Q: A tyrosine sits on a strand of the bacterial negative regulator of sigma-B, beside a patch of leucines and valines. What surrounds it in a complex with this 86-residue minibinder?

Target: MRIPILKLYNYLLVSIQVDLDDQSAIDFQEDLLSNIHKSGATGVVIDLTSVEIIDSFIAKVLGEVVSMSDLMGGAKVVLTGIQLQSRLL

Starting binder: SREKIFKMLQKLTLEELRDLLSLFDEAAKQGKSAEEILEYIEKNASSEKAKEAVREQQKYYEENGKEKNQIQTFRLMLNAAIFEKQ

In silico complex, binder last:
Amino acid sequence: MRIPILKLYNYLLVSIQVDLDDQSAIDFQEDLLSNIHKSGATGVVIDLTSVEIIDSFIAKVLGEVVSMSDLMGGAKVVLTGIQLQSRLL
Amino acid sequence: SREKIFKMLQKLTLEELRDLLSLFDEAAKQGKSAEEILEYIEKNASSEKAKEAVREQQKYYEENGKEKNQIQTFRLMLNAAIFEKQ
């Protein structure tokens, strides 16, 4: 399943509506980083409100988006809606 | 259009934007439908400019097939506008 990435001016906007498995997280990371590169976006908003479980691997994959985006030209990445219980893995 | 809605949100204050987001999340937690969330936010928004932005989203929702992802896109645009002002 592909997670939709909306381009709006200089932003990429993403709402993740399902829990991610390891492969889906890797696929999303690749897709998002490709979109950042191609679009020249300066801001990325990732809303995780609907995600119930973020294990340590998923957290690492999402964190790599932040660090890789910074290396690619400094697009600021915001993760929002992270619930306390989804972080306890 | 989404661009028009986002431009309207960009004209709101940080306080107005945070109020809209809070109202959105209140309505969503109550299990309201997309239409009901937008109605709730429009009714309770703190300023006429904020209400106008919500009405533009209501119009977009009606004209574009009432797809549920439109409401999540509105929430994302609120977050982006908030992020710009910080």

A: That tyrosine, Y11, lies where the binder's helices 1 and 5 both meet the target. Helix 1 covers the target's L6, L8 and Y9, while helix 5 crosses the strands to D47. All structures and binding changes here come from computer prediction, with no lab measurement. Every swap is in the binder, and the residues it touches are the target's.

Q: Helix 1's F6 rests against L8, Y9 and Y11. What does F to H at position 6 do?

A: Predicted affinity decreases sharply, and no reliable bound structure emerges. Histidine's smaller, more polar ring probably suits this hydrophobic patch poorly.

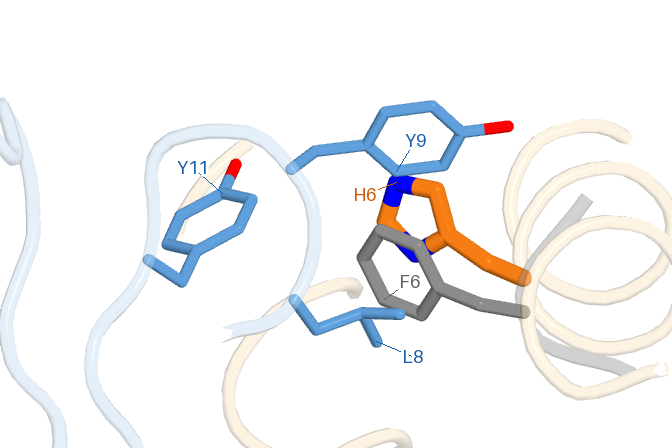
F to H at position 6 near the target's L8, Y9 and Y11, with the old side chain gray, the new orange and target residues blue. Here and below, any dashes link polar atoms that lie close in one sampled model; a bond that most other predictions lack is treated as absent in the text.

Q: And F to L at position 83, where helix 5 touches the target's K76 and V78?

A: Predicted affinity increases, making this the parent sequence for what follows. Leucine keeps both contacts. The binder's R75 gains a hydrogen bond to T80 and its N79 meets V45 and T80, though its E84 stops packing against Y11. Losing the rigid ring may let the helix settle closer.

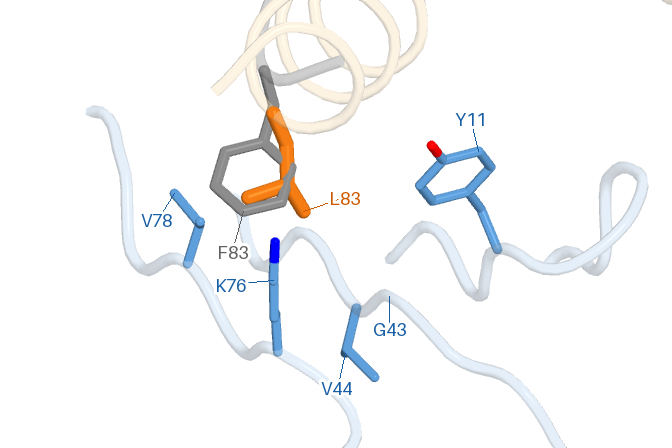
F to L at position 83, with the target's Y11, K76 and V78.

Q: What about F to K at position 6, replacing the ring against L8, Y9 and Y11?

A: There is a large decrease in predicted affinity, with no dependable placement. Like histidine, lysine likely brings polarity where a broad nonpolar face fits.

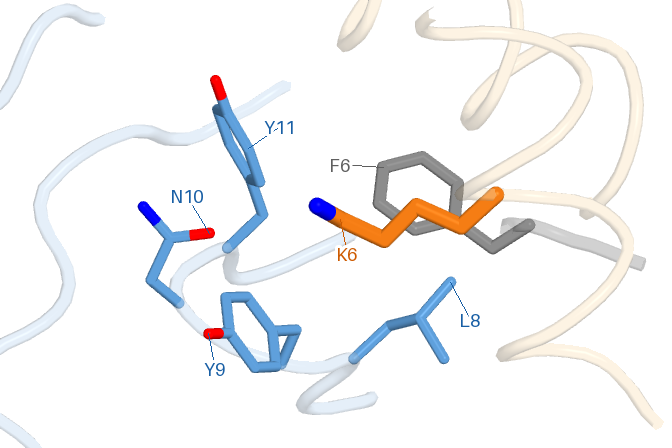
F to K at position 6, with the target's L8, Y9 and Y11.

Q: One design combines E to Q at position 3, F to Y at position 6 and L to K at position 76. E3 touches L8 and Y9, F6 its aromatic patch, and helix 5's L76 spans L13, V14, S15, V45 and D47.

A: Predicted affinity decreases steeply, leaving the docking uncertain. Burying lysine's charge or tyrosine's hydroxyl could be costly, but no swap can be singled out.

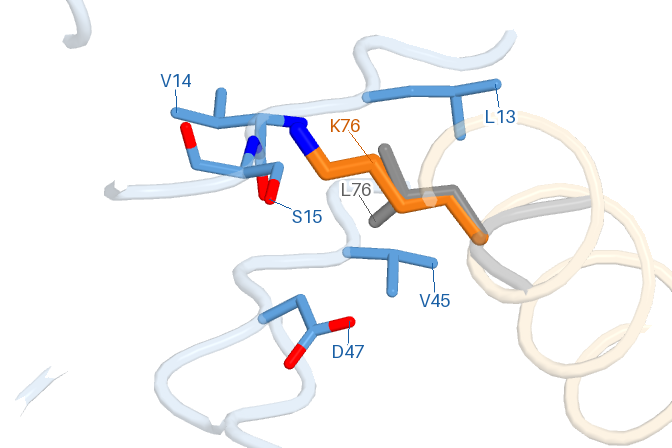
L to K at position 76, overlaid on the parent's pose, with the target's L13, V45 and D47.

Q: Take E to N at position 3, R to H at position 75 and L to T at position 83. E3 meets L8 and Y9, R75 binds D47 and T80, and L83 meets the target's K76 and V78.

A: Together they greatly decrease predicted affinity, and the pose is unresolved. Short, mostly neutral histidine would struggle to keep arginine's salt bridge to D47, though the other shortened side chains may contribute.

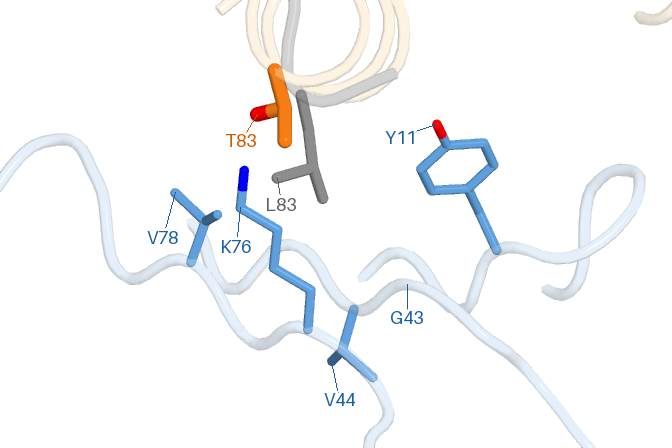
L to T at position 83, with the target's K76 and V78.

Q: How about E to A at position 3, R to Q at position 75 and L to Y at position 76, which touch L8 and Y9, D47 and T80, and the L13 patch respectively?

A: Predicted affinity decreases heavily, without a credible complex. Glutamine cannot form the salt bridge and tyrosine may crowd the strands, but their shares are unknown.

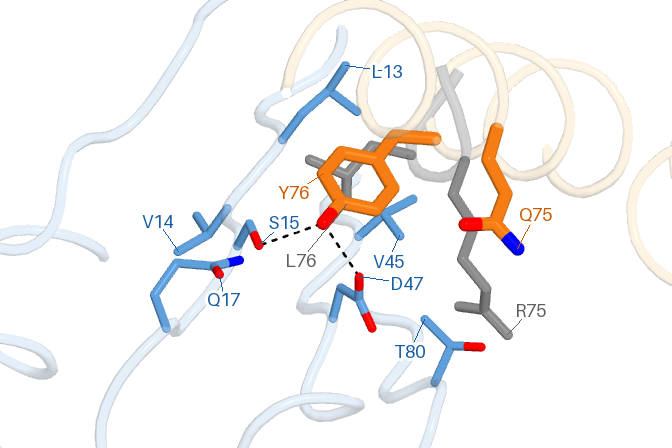
L to Y at position 76 and R to Q at position 75, with the target's L13, D47 and T80.

Q: Consider E to Q at position 3, L to V at position 76 and A to P at position 80. The old residues meet L8 and Y9, the L13 patch, and Y11 respectively.

A: The decrease in predicted affinity is large, and the placement doubtful. Proline lacks the backbone hydrogen a helix needs, so it is a plausible culprit, although not isolated.

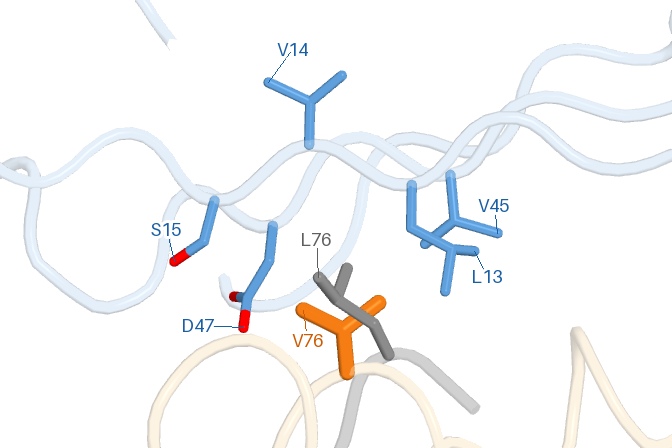
L to V at position 76, with the target's L13, V45 and D47.

Q: What of Q to K at position 72, L to T at position 76 and L to M at position 83? Helix 5's Q72 grazes S15 and Q17, L76 covers the L13 patch, and L83 meets the target's K76 and V78.

A: Predicted affinity increases, and all three enter the parent sequence. K72 hydrogen-bonds to T49 and S50, and the binder's R75 now leans on T49. T76 keeps only L13, V45 and D47, while M83 adds Y11 and G43. The longer reach at 72 and 83 may explain the gain, but credit belongs to the set.

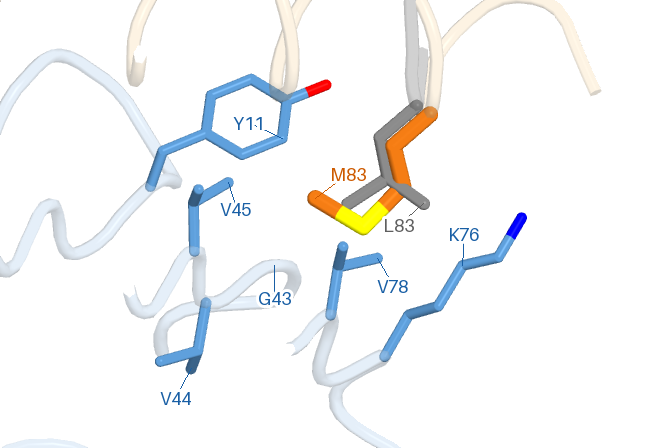
L to M at position 83, with the target's Y11, G43, K76 and V78.

Q: Helix 5's N79 lies against V45 and T80. What follows from N to Y at position 79?

A: Predicted affinity is about unchanged, so N79 stays. The ring adds V78, but the binder's M83 loses Y11 and G43, perhaps cancelling the benefit.

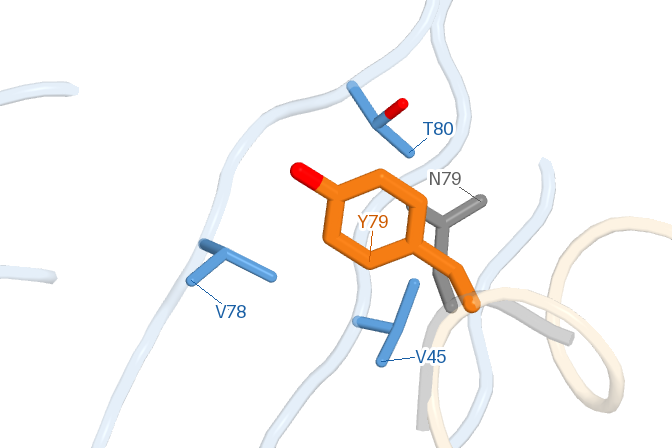
N to Y at position 79, with the target's V45, V78 and T80.

Q: And E to K at position 84, where helix 5 hydrogen-bonds to Y11?

A: Predicted affinity decreases strongly, with no trustworthy pose. Glutamate can accept a hydrogen bond from the tyrosine hydroxyl and charged lysine cannot, which likely matters.

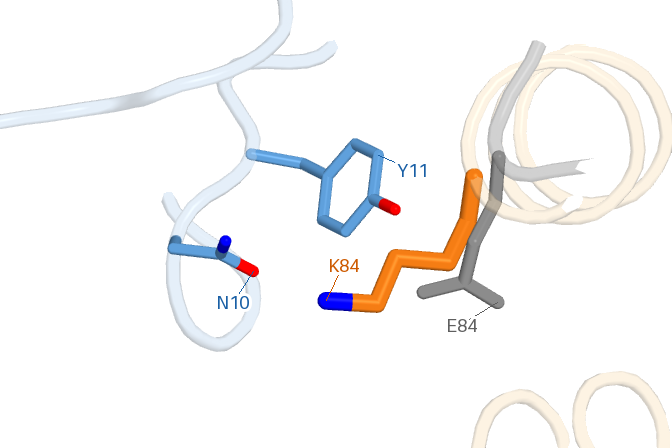
E to K at position 84, with the target's N10 and Y11.

Q: Helix 1's R2 lies along L6. What about R to A at position 2?

A: A large decrease in predicted affinity follows, and the binding mode is unclear. Arginine's long carbon chain probably covers the leucine in a way alanine cannot.

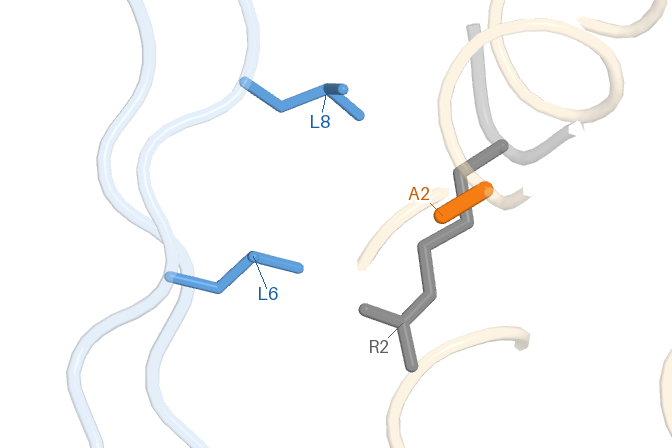
R to A at position 2, with the target's L6 and L8.

Q: F24, in helix 2, has no consistent target contact. How does F to M at position 24 fare?

A: Predicted affinity decreases greatly, and no firm pose appears. Interface contacts don't explain this, but the ring may support the binder's own fold.

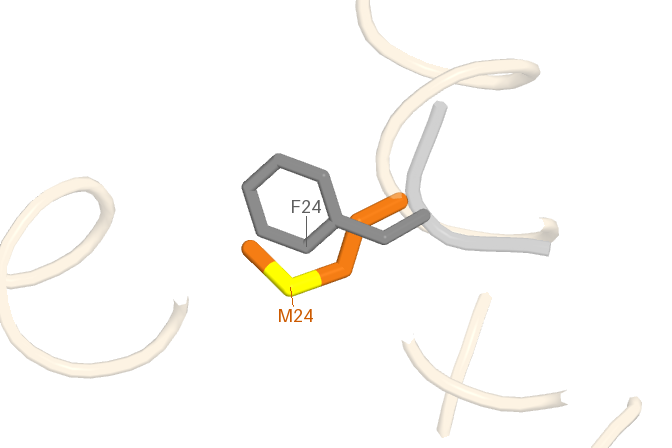
F to M at position 24, with no target residue near enough to draw.

Q: Suppose E to D at position 3, K to L at position 72 and R to E at position 75. E3 meets L8 and Y9, K72 bonds to T49 and S50, and R75 engages D47, T49 and T80.

A: This design sharply decreases predicted affinity and has no convincing placement. Glutamate could repel D47, and leucine's side chain cannot hydrogen-bond, though neither effect is isolated.

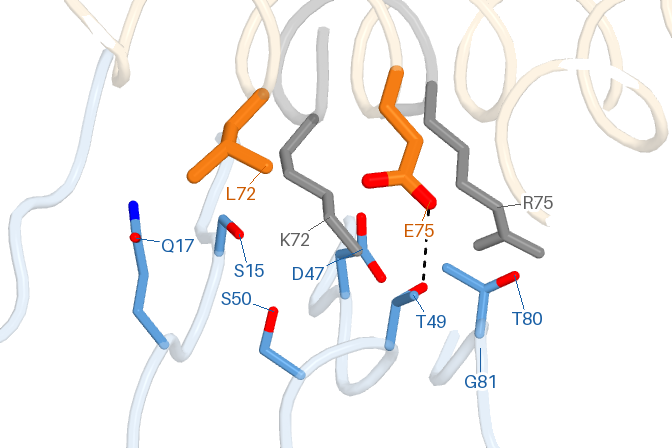
R to E at position 75 and K to L at position 72, with the target's D47, T49 and S50.

Q: What about N to H at position 69, T to R at position 76 and A to Q at position 80? N69 brushes Q17, T76 sits on L13, V45 and D47, and A80 meets Y11.

A: Predicted affinity decreases by a wide margin, and the complex is ill-defined. Long polar side chains at 76 and 80 may not fit against the strands, but the three swaps cannot be separated.

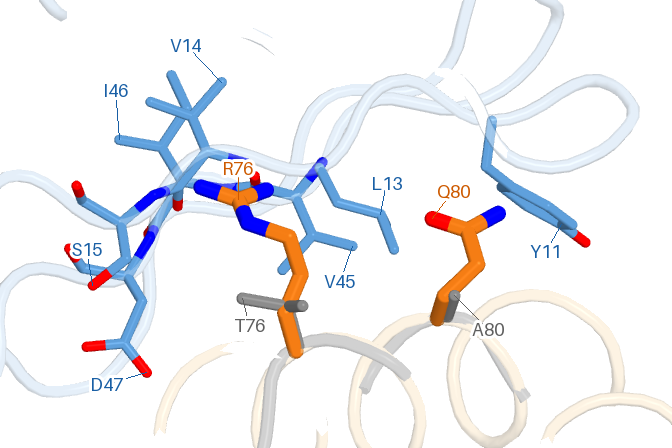
T to R at position 76 and A to Q at position 80, overlaid on the parent's pose, with the target's Y11, L13 and D47.

Q: M83 touches the target's Y11, G43, K76 and V78. What does M to R at position 83 give?

A: It gives a major decrease in predicted affinity and no settled pose. A positive charge probably fits badly in this largely nonpolar spot beside the target's K76.

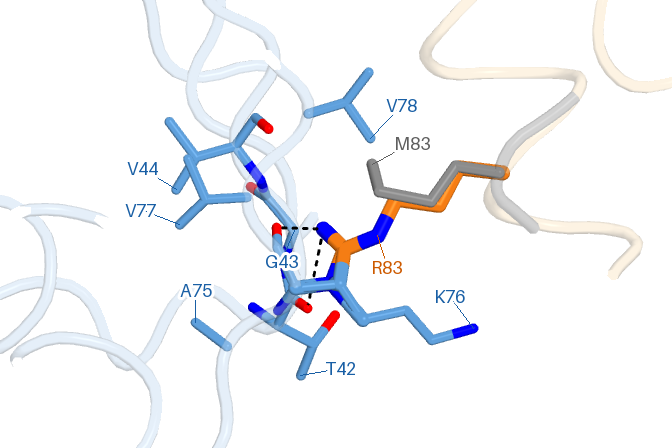
M to R at position 83, with the target's G43, K76 and V78.

Q: And N to L at position 69, where helix 5 only skims Q17?

A: Predicted affinity increases, so L69 joins the parent sequence. Leucine packs against Q17, likely covering its carbon chain, and may also favor the helix more than asparagine does.

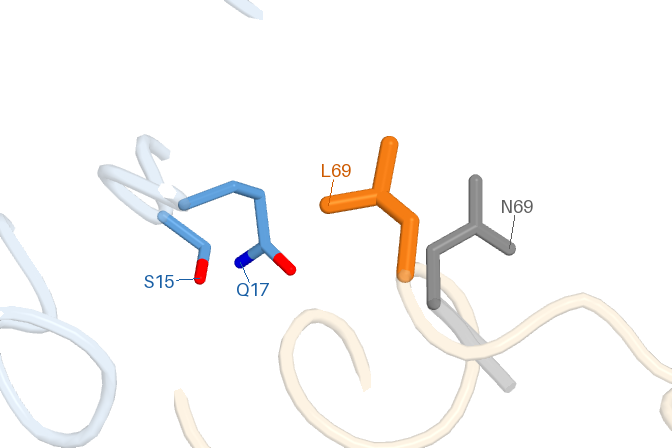
N to L at position 69, with the target's S15 and Q17.

Q: What about T to M at position 76, over L13, V45 and D47?

A: Predicted affinity holds roughly steady, and T76 remains. Methionine adds V14 and S15, while the binder's L69 loses Q17, possibly an even trade.

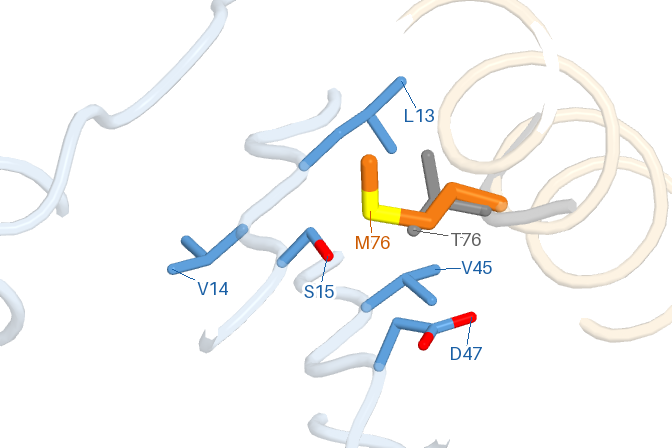
T to M at position 76, with the target's L13, V14, S15, V45 and D47.

Q: Which design is best overall?

A: The one carrying L69, K72, T76 and M83. Its predicted affinity is far above the start's, and its modelled interface is confident.

Final binder: SREKIFKMLQKLTLEELRDLLSLFDEAAKQGKSAEEILEYIEKNASSEKAKEAVREQQKYYEENGKEKLQIKTFRTMLNAAIMEKQ

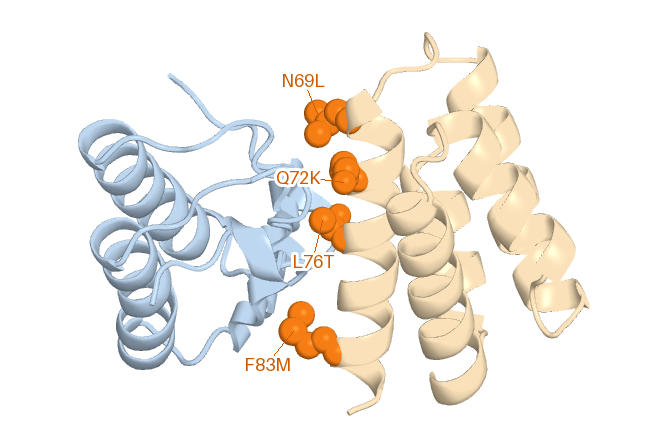
The final complex, with the target pale blue, the binder pale orange and side chains that differ from the start as orange spheres.

Q: What does this target want from a binder?

A: On helix 1, the predictions favor a long R2 over the target's L6 and a nonpolar F6 against its L8, Y9 and Y11. On helix 5, they favor leucine at 69 against Q17, methionine or leucine at 83 near V78, and a hydrogen-bond acceptor at 84 for Y11.

With support only from combined swaps, they also favor keeping E3, a donor at 72 for T49, arginine at 75 for D47, and a small A80. Position 76 accepts threonine or methionine, and 79 asparagine or tyrosine, so extra contacts need not help.

The predictions argue against polar replacements at 6, positive charge at 83 or 84, trimming R2 and replacing F24 with methionine. Less certainly, they discourage charge at 76 and proline within helix 5.